The target is subunit IIA of a PTS sugar transporter from Chlamydiia, and the binder is a helical miniprotein of 92 residues.

Target sequence: MKNIYPYLDPKLVTFSYQSDRDSVLKELVMNLADHHQFIEPDPFYHAILDREAVVSTGIGMGVAIPHAKMAHYDDFFIAIGINKNGVNWNSLDRQPVRLIFMIGGPDDKQTEYLQILSALTMAIKDDQRRKQMLRLTSPEEIVSLFSDF

Starting binder: SLKELIDKAKQLAIEMGKGKLTVEEQVKALEDVLKEVKKLLKDKNAKKFIKKIEEAMEKIANDKDLSEEKKKKLLEDLMVDIWIFLAIKQPN

In silico complex, binder last:
Amino acid sequence: MKNIYPYLDPKLVTFSYQSDRDSVLKELVMNLADHHQFIEPDPFYHAILDREAVVSTGIGMGVAIPHAKMAHYDDFFIAIGINKNGVNWNSLDRQPVRLIFMIGGPDDKQTEYLQILSALTMAIKDDQRRKQMLRLTSPEEIVSLFSDF
Amino acid sequence: SLKELIDKAKQLAIEMGKGKLTVEEQVKALEDVLKEVKKLLKDKNAKKFIKKIEEAMEKIANDKDLSEEKKKKLLEDLMVDIWIFLAIKQPN
């Protein structure tokens, strides 16, 4: 069963040049809202920032997984950010973040949410996949890296 | 074992998502899992992670401005964070 590939869309892949975390997050939220009308950009952006303030989502390996669950959202969605220069995210391993997976969705589907996170975690532990995400310049090729997930 | 702890954290995150646990029960579940994490993982990054989670738990539990329901959702998020941290540590 594929738990992240159905949520990936080349239109939701952003090649980011922002220099700070909050600007990267805002850029991703605005792109999500352009493509998903049910997303309210300001409430979602602030929910993401509030979640980051509790514990950083920089999990190491140059990866962050900013996320927020919202009441009254019907579906999960994933935006991918690629920032080759790296951005300070206060990650546990002190490495800058270059690969961002922003996840949002309903707050009443915990099992489905954990299935998404499990598949994402398995996919990003692969060093070669992370290296290819940094090398590729096509959103379609980026999304294809997750076709088995 | 680490695999058993990963499975435990996942199941507790699912139980917390059902909304039937009190804030106190959720704090207890988090404390129990962190005690096991401390036994299994001794490296500097694990110690730093545990400290961050414990500080967040205390801040959430003691916040007089948060509703009971909001506290429960934030504590649930911390269990998910622990589960992700452990999953990253598991060898491929």

The target's site includes helical surfaces at D50 to V54 and Q110 to K125, strand residues H67 and K69, and nearby loops, among them N90 to R94. All structures and binding outcomes here are computed predictions, not measurements. Each mutant is compared with the working design, the best so far, and substitutions always refer to the binder.

## Mutant 1

Does F49R + I88R + P91L weaken the interaction with the target?

Result: Yes, it is predicted to weaken greatly. F49 in helix 3 rests on target L92, and I88 in helix 4 on target I59, M61 and T121. Both arginines find backbone hydrogen bonds, but position 88 loses its packing, and binder A87 and Q90 lose their backbone bonds to target K125, which the new loop leucine touches. Charge probably suits these nonpolar patches poorly. The starting design stays.

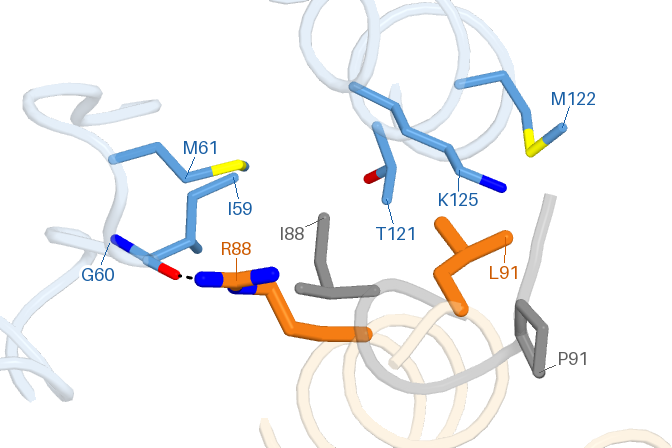
I88R and P91L near target I59, M61 and K125, with old side chains gray, new ones orange and target residues blue. Here and below, any dashes link polar atoms that lie close in one sampled model; the text follows the consensus of the predictions, so the two can differ.

## Mutant 2

What would you expect A13P + K48R + F49W to do to binding strength?

Result: Probably nothing, by prediction. Proline in helix 1 loses alanine's backbone bond to target Q110. R48 bonds to the backbone of target L92 but, like lysine, sits near the positive R94. Tryptophan covers L92 as phenylalanine does, suggesting room for either ring. None is kept.

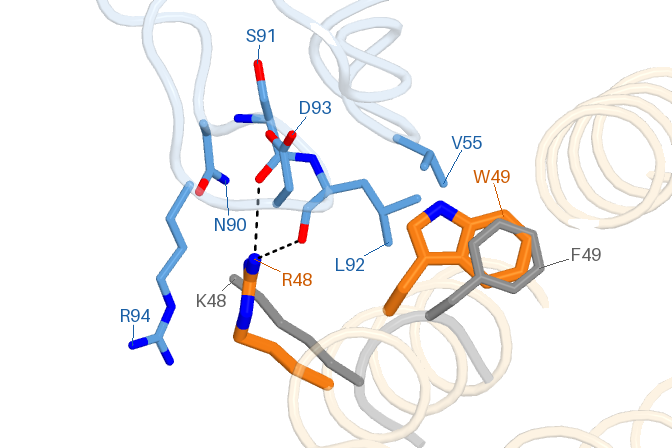
K48R and F49W beside target L92 and R94.

## Mutant 3

How would you describe the impact of K52E + A56L on binding?

Result: Strongly negative, the prediction says. In helix 3, K52 only grazes target V55 and N90, and glutamate makes no steady contact. Leucine engages target V54 and V55 no better than alanine. Binder E76 and I84 lose packing on target Q110 and L117, but the contacts do not clearly explain so large a drop. Both are discarded.

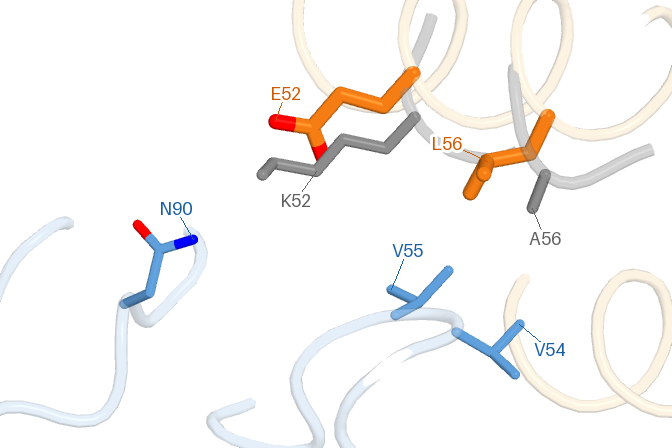
K52E and A56L near target V54, V55 and N90.

## Mutant 4

True or false: N45L + K52R changes binding very little.

Result: False; predicted binding improves. L45 extends asparagine's packing on target L92 to D93. Where lysine hardly reaches, R52 hydrogen-bonds to both the side chain and backbone of target N90 and lies against L92. Binder K48 also gains a bond to the L92 backbone. The pair plausibly grips this loop better, and the mutant becomes the working design.

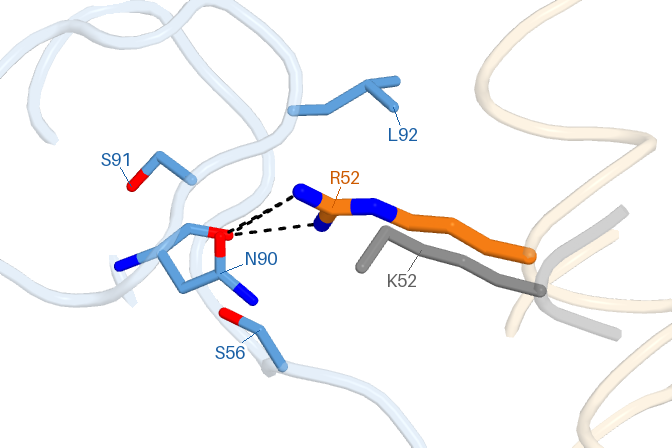
K52R beside target N90, S91 and L92.

## Mutant 5

Does the K10N + E76M + Q90K mutant enhance binding?

Result: No, predicted binding is about unaltered. In helix 4, M76 trades a salt bridge with target K69 and a hydrogen bond to Q110 for packing on Q110, so those polar contacts seem replaceable. Position 10 still only brushes target L114, and loop position 90 keeps its backbone bond to K125. The working design stands.

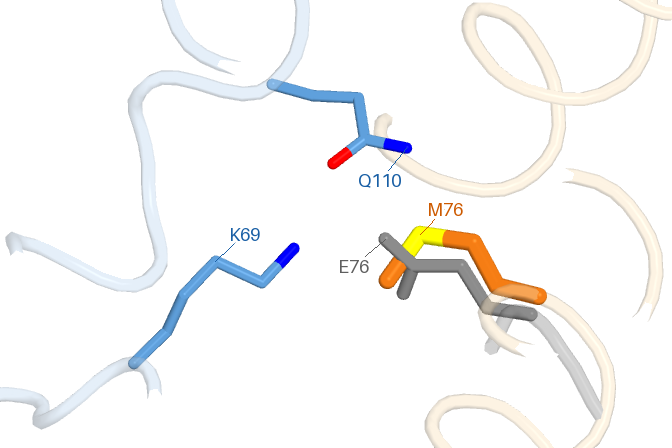
E76M facing target K69 and Q110.

## Mutant 6

Does G17D + W83Y + I88V weaken the interaction?

Result: No, it is predicted to tighten. Glycine in helix 1 scarcely meets the target, whereas D17 pairs with target K69 and packs on Q110. Y83 gives up tryptophan's contact with target L117, keeps L114 and S118, and bonds to the L114 backbone. V88 retains target I59, exchanges M61 for T121 and adds a backbone bond to K125. Smaller side chains may seat helix 4 better, though no substitution is isolated. All three carry forward.

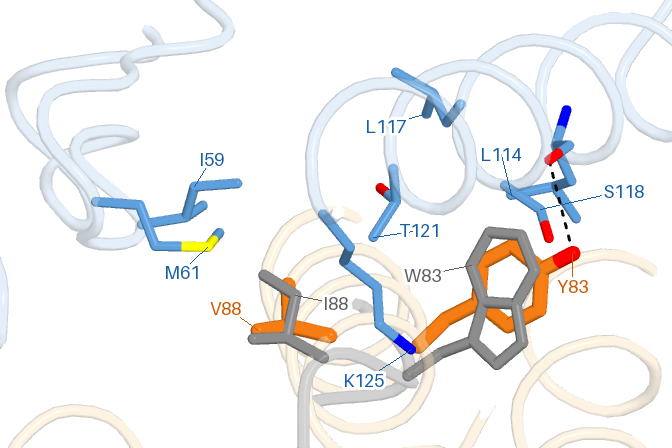
W83Y and I88V near target I59, L114, S118, T121 and K125.

## Mutant 7

What should I60M + E76Y + F85L do to binding, if anything?

Result: The prediction is weaker binding. In helix 4, leucine largely loses phenylalanine's contact with target L92. Y76 replaces the salt bridge to target K69 with hydrogen bonding and packing, while binder A13 loses hold of target Q110 and L114. M60 loses a faint contact with target V54. Since M76 is tolerated, the ring's bulk or the uncovered L92 seems a likelier cause than the lost charge. None is kept.

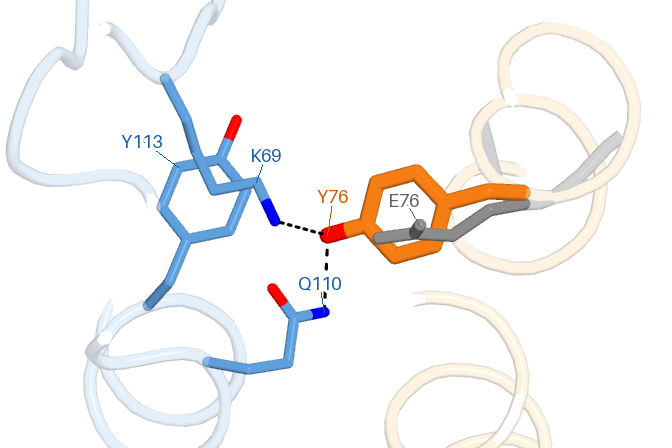
E76Y beside target K69, Q110 and Y113.

## Mutant 8

What impact does D17N + E58D + D77I have on binding?

Result: Most likely negligible, as modelled. N17 swaps the salt bridge with target K69 for a bond to the D107 backbone. In helix 4, I77 keeps aspartate's packing on target R51 and adds V54. Position 58 has no steady contact either way. Gains and losses may cancel, and the working design is unchanged.

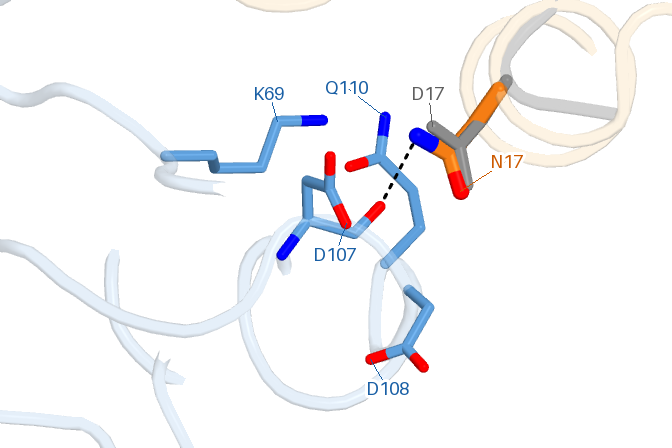
D17N near target K69, D107 and Q110.

## Mutant 9

True or false: K48I + Y83N + Q90N changes binding very little.

Result: True, by prediction. I48 removes a positive charge near target R94 but forfeits the bond to the L92 backbone. N83 keeps only tyrosine's packing on target L114, while the new asparagine at 90 adds contact with target M122. Tyrosine 83 thus appears replaceable in this combination. The mutant is set aside.

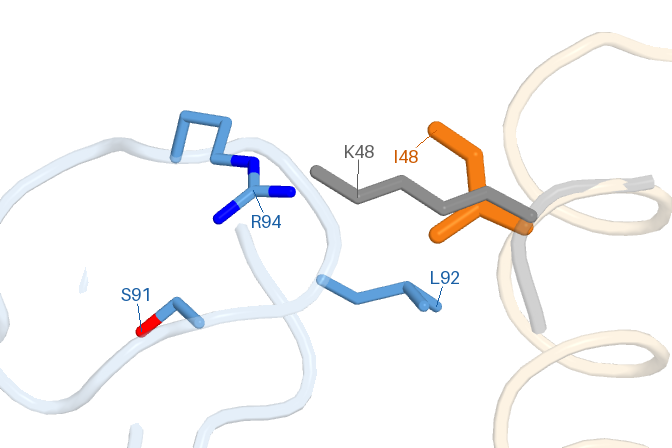
K48I beside target L92 and R94.

## Mutant 10

Does the D81S + A87Y + Q90K mutant enhance binding?

Result: Yes, it enhances predicted binding. Near the end of helix 4, alanine packs only on target T121, while tyrosine spreads across S118, T121 and M122, plausibly burying more surface. S81 turns a salt bridge with target R51 into a hydrogen bond, and positions 87 and 90 keep their backbone bonds to K125. Binder I53 and L78 gain contact with target V55. This becomes the working design.

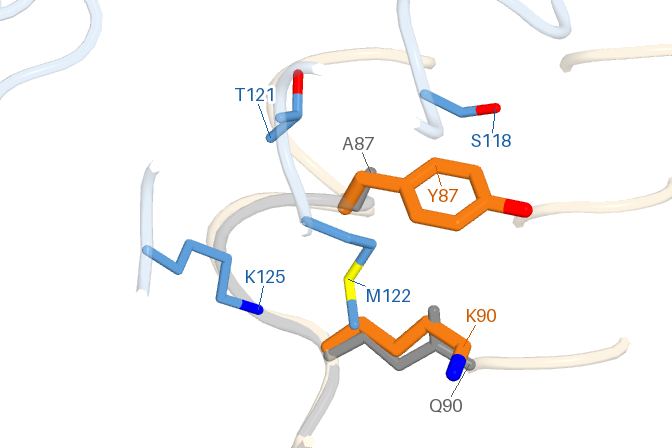
A87Y and Q90K near target S118, T121, M122 and K125.

## Mutant 11

Does D17N + E55D + D77I weaken the interaction?

Result: No, the modelled interaction is essentially unaffected. As in mutant 8, N17 trades target K69 for the D107 backbone, and I77 adds target V54. Binder position 55 has no steady contact before or after. Binder I53 and L78 lose target V55 with little apparent cost. Nothing carries forward.

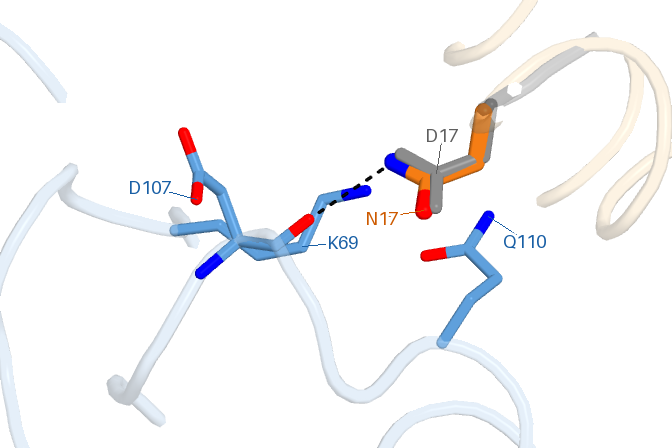
D17N among target K69, D107 and Q110.

## Mutant 12

What would you expect from K10R + S81D?

Result: Probably no change in predicted binding. R10, like lysine, only skims target L114. D81 restores the salt bridge with target R51, and binder D77 forms another. Since reverting the serine makes little difference, it probably does not explain the gain in mutant 10. The working design remains.

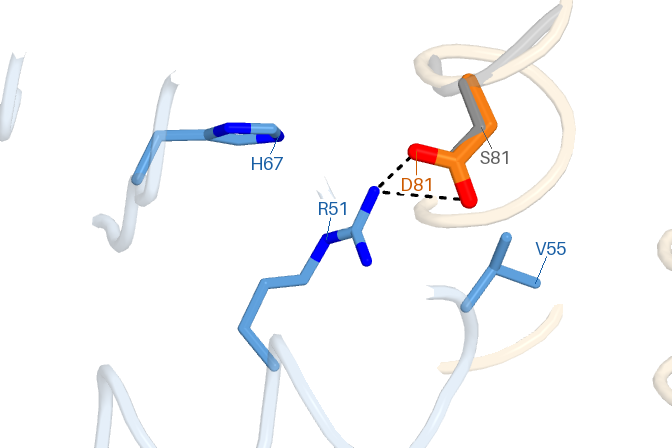
S81D near target R51, V55 and H67.

## Mutant 13

How would you describe the effect of Y83F + P91R + N92K on binding?

Result: Negligible, according to the prediction. F83 still packs on target L114 and S118 but loses tyrosine's hydrogen bonds to both, suggesting the hydroxyl adds little. In the binder's tail, R91 stays as marginal as proline, while K92 turns a faint contact with target K125 into packing and a bond to its backbone. None is adopted.

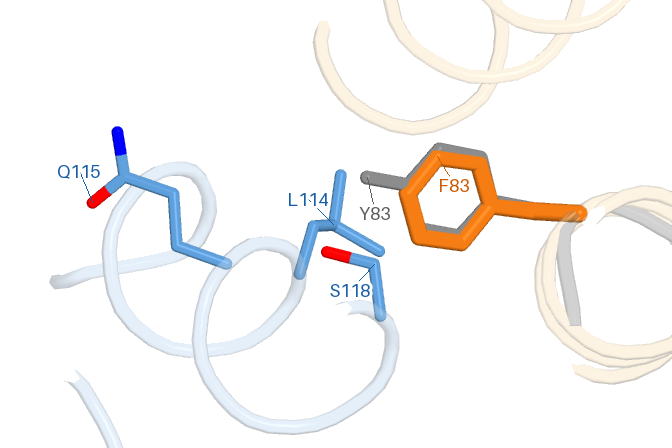
Y83F against target L114, Q115 and S118.

## Mutant 14

True or false: D17A + Q26S + K90L changes binding very little.

Result: True, as computed. A17 still packs on target Q110, and the lost salt bridge to K69 again seems dispensable. Position 26 in helix 2 has no steady target contact. L90 keeps the bond to target K125, which uses the binder's backbone and so needs no particular side chain. The working design stays.

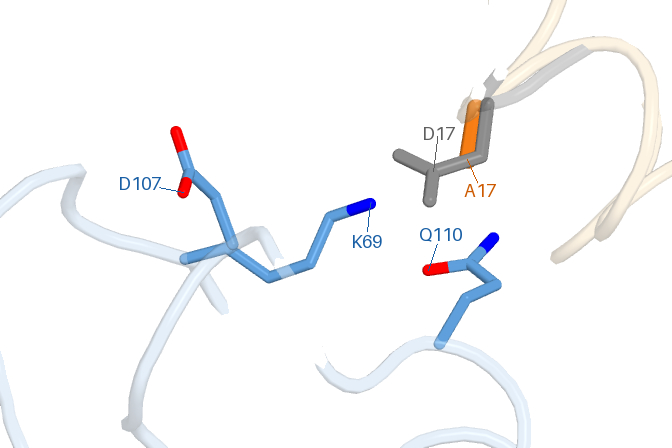
D17A near target K69, D107 and Q110.

## Mutant 15

Does the D17E + Y87D + P91I mutant enhance binding?

Result: No, it reduces predicted binding. E17 keeps the salt bridge to target K69 and adds contacts along D108 to Q110, while I91 loses proline's slight touch on target M122. D87 hydrogen-bonds to target S118 and T121 but loses the ring's packing on T121 and M122. With positions 17 and 91 tolerant elsewhere, replacing that ring with a small charged group is the likeliest cause. The mutant is dropped.

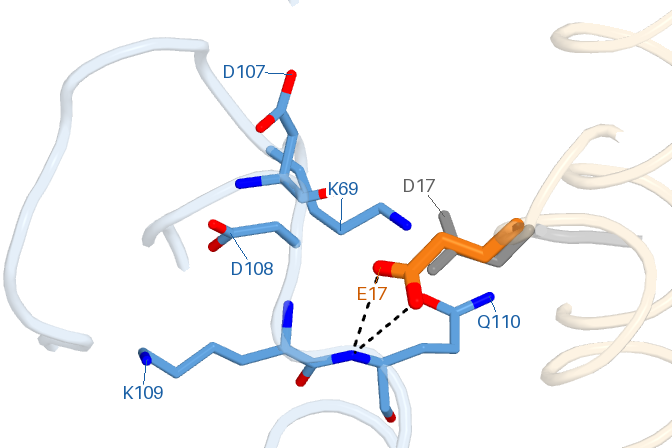
D17E beside target K69, D108, K109 and Q110.

## What the target wants

Mutant 10 is the best design overall. It carries G17D + N45L + K52R + D81S + W83Y + A87Y + I88V + Q90K and is predicted to bind far better than the start, with a confidently modelled interface.

Final binder: SLKELIDKAKQLAIEMDKGKLTVEEQVKALEDVLKEVKKLLKDKLAKKFIKRIEEAMEKIANDKDLSEEKKKKLLEDLMVSIYIFLYVKKPN

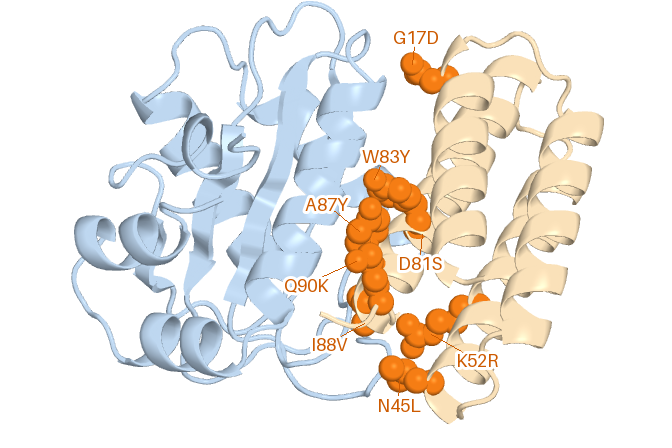
The final complex, with the target pale blue, the binder pale orange and side chains that differ from the start as orange spheres.

The predictions favor covering target L92 with binder L45, F49 and F85, with R52 hydrogen-bonding to target N90. Along helix 4, they favor nonpolar V80 and I84 against target L114, L117 and I65, a tyrosine at 87 across target S118, T121 and M122, and a compact hydrophobic residue at 88 against target I59. The binder's backbone at 87, 88 and 90 holds target K125.

Binder positions 17, 48, 77, 81, 83 and 90 accept varied side chains, and individual salt bridges to target K69 and R51 seem optional. The predictions disfavor combinations that put charge at 49, 87 or 88, pair glutamate at 52 with leucine at 56, or shrink F85 while enlarging E76. Because the substitutions come in groups, these preferences for single positions remain inferences.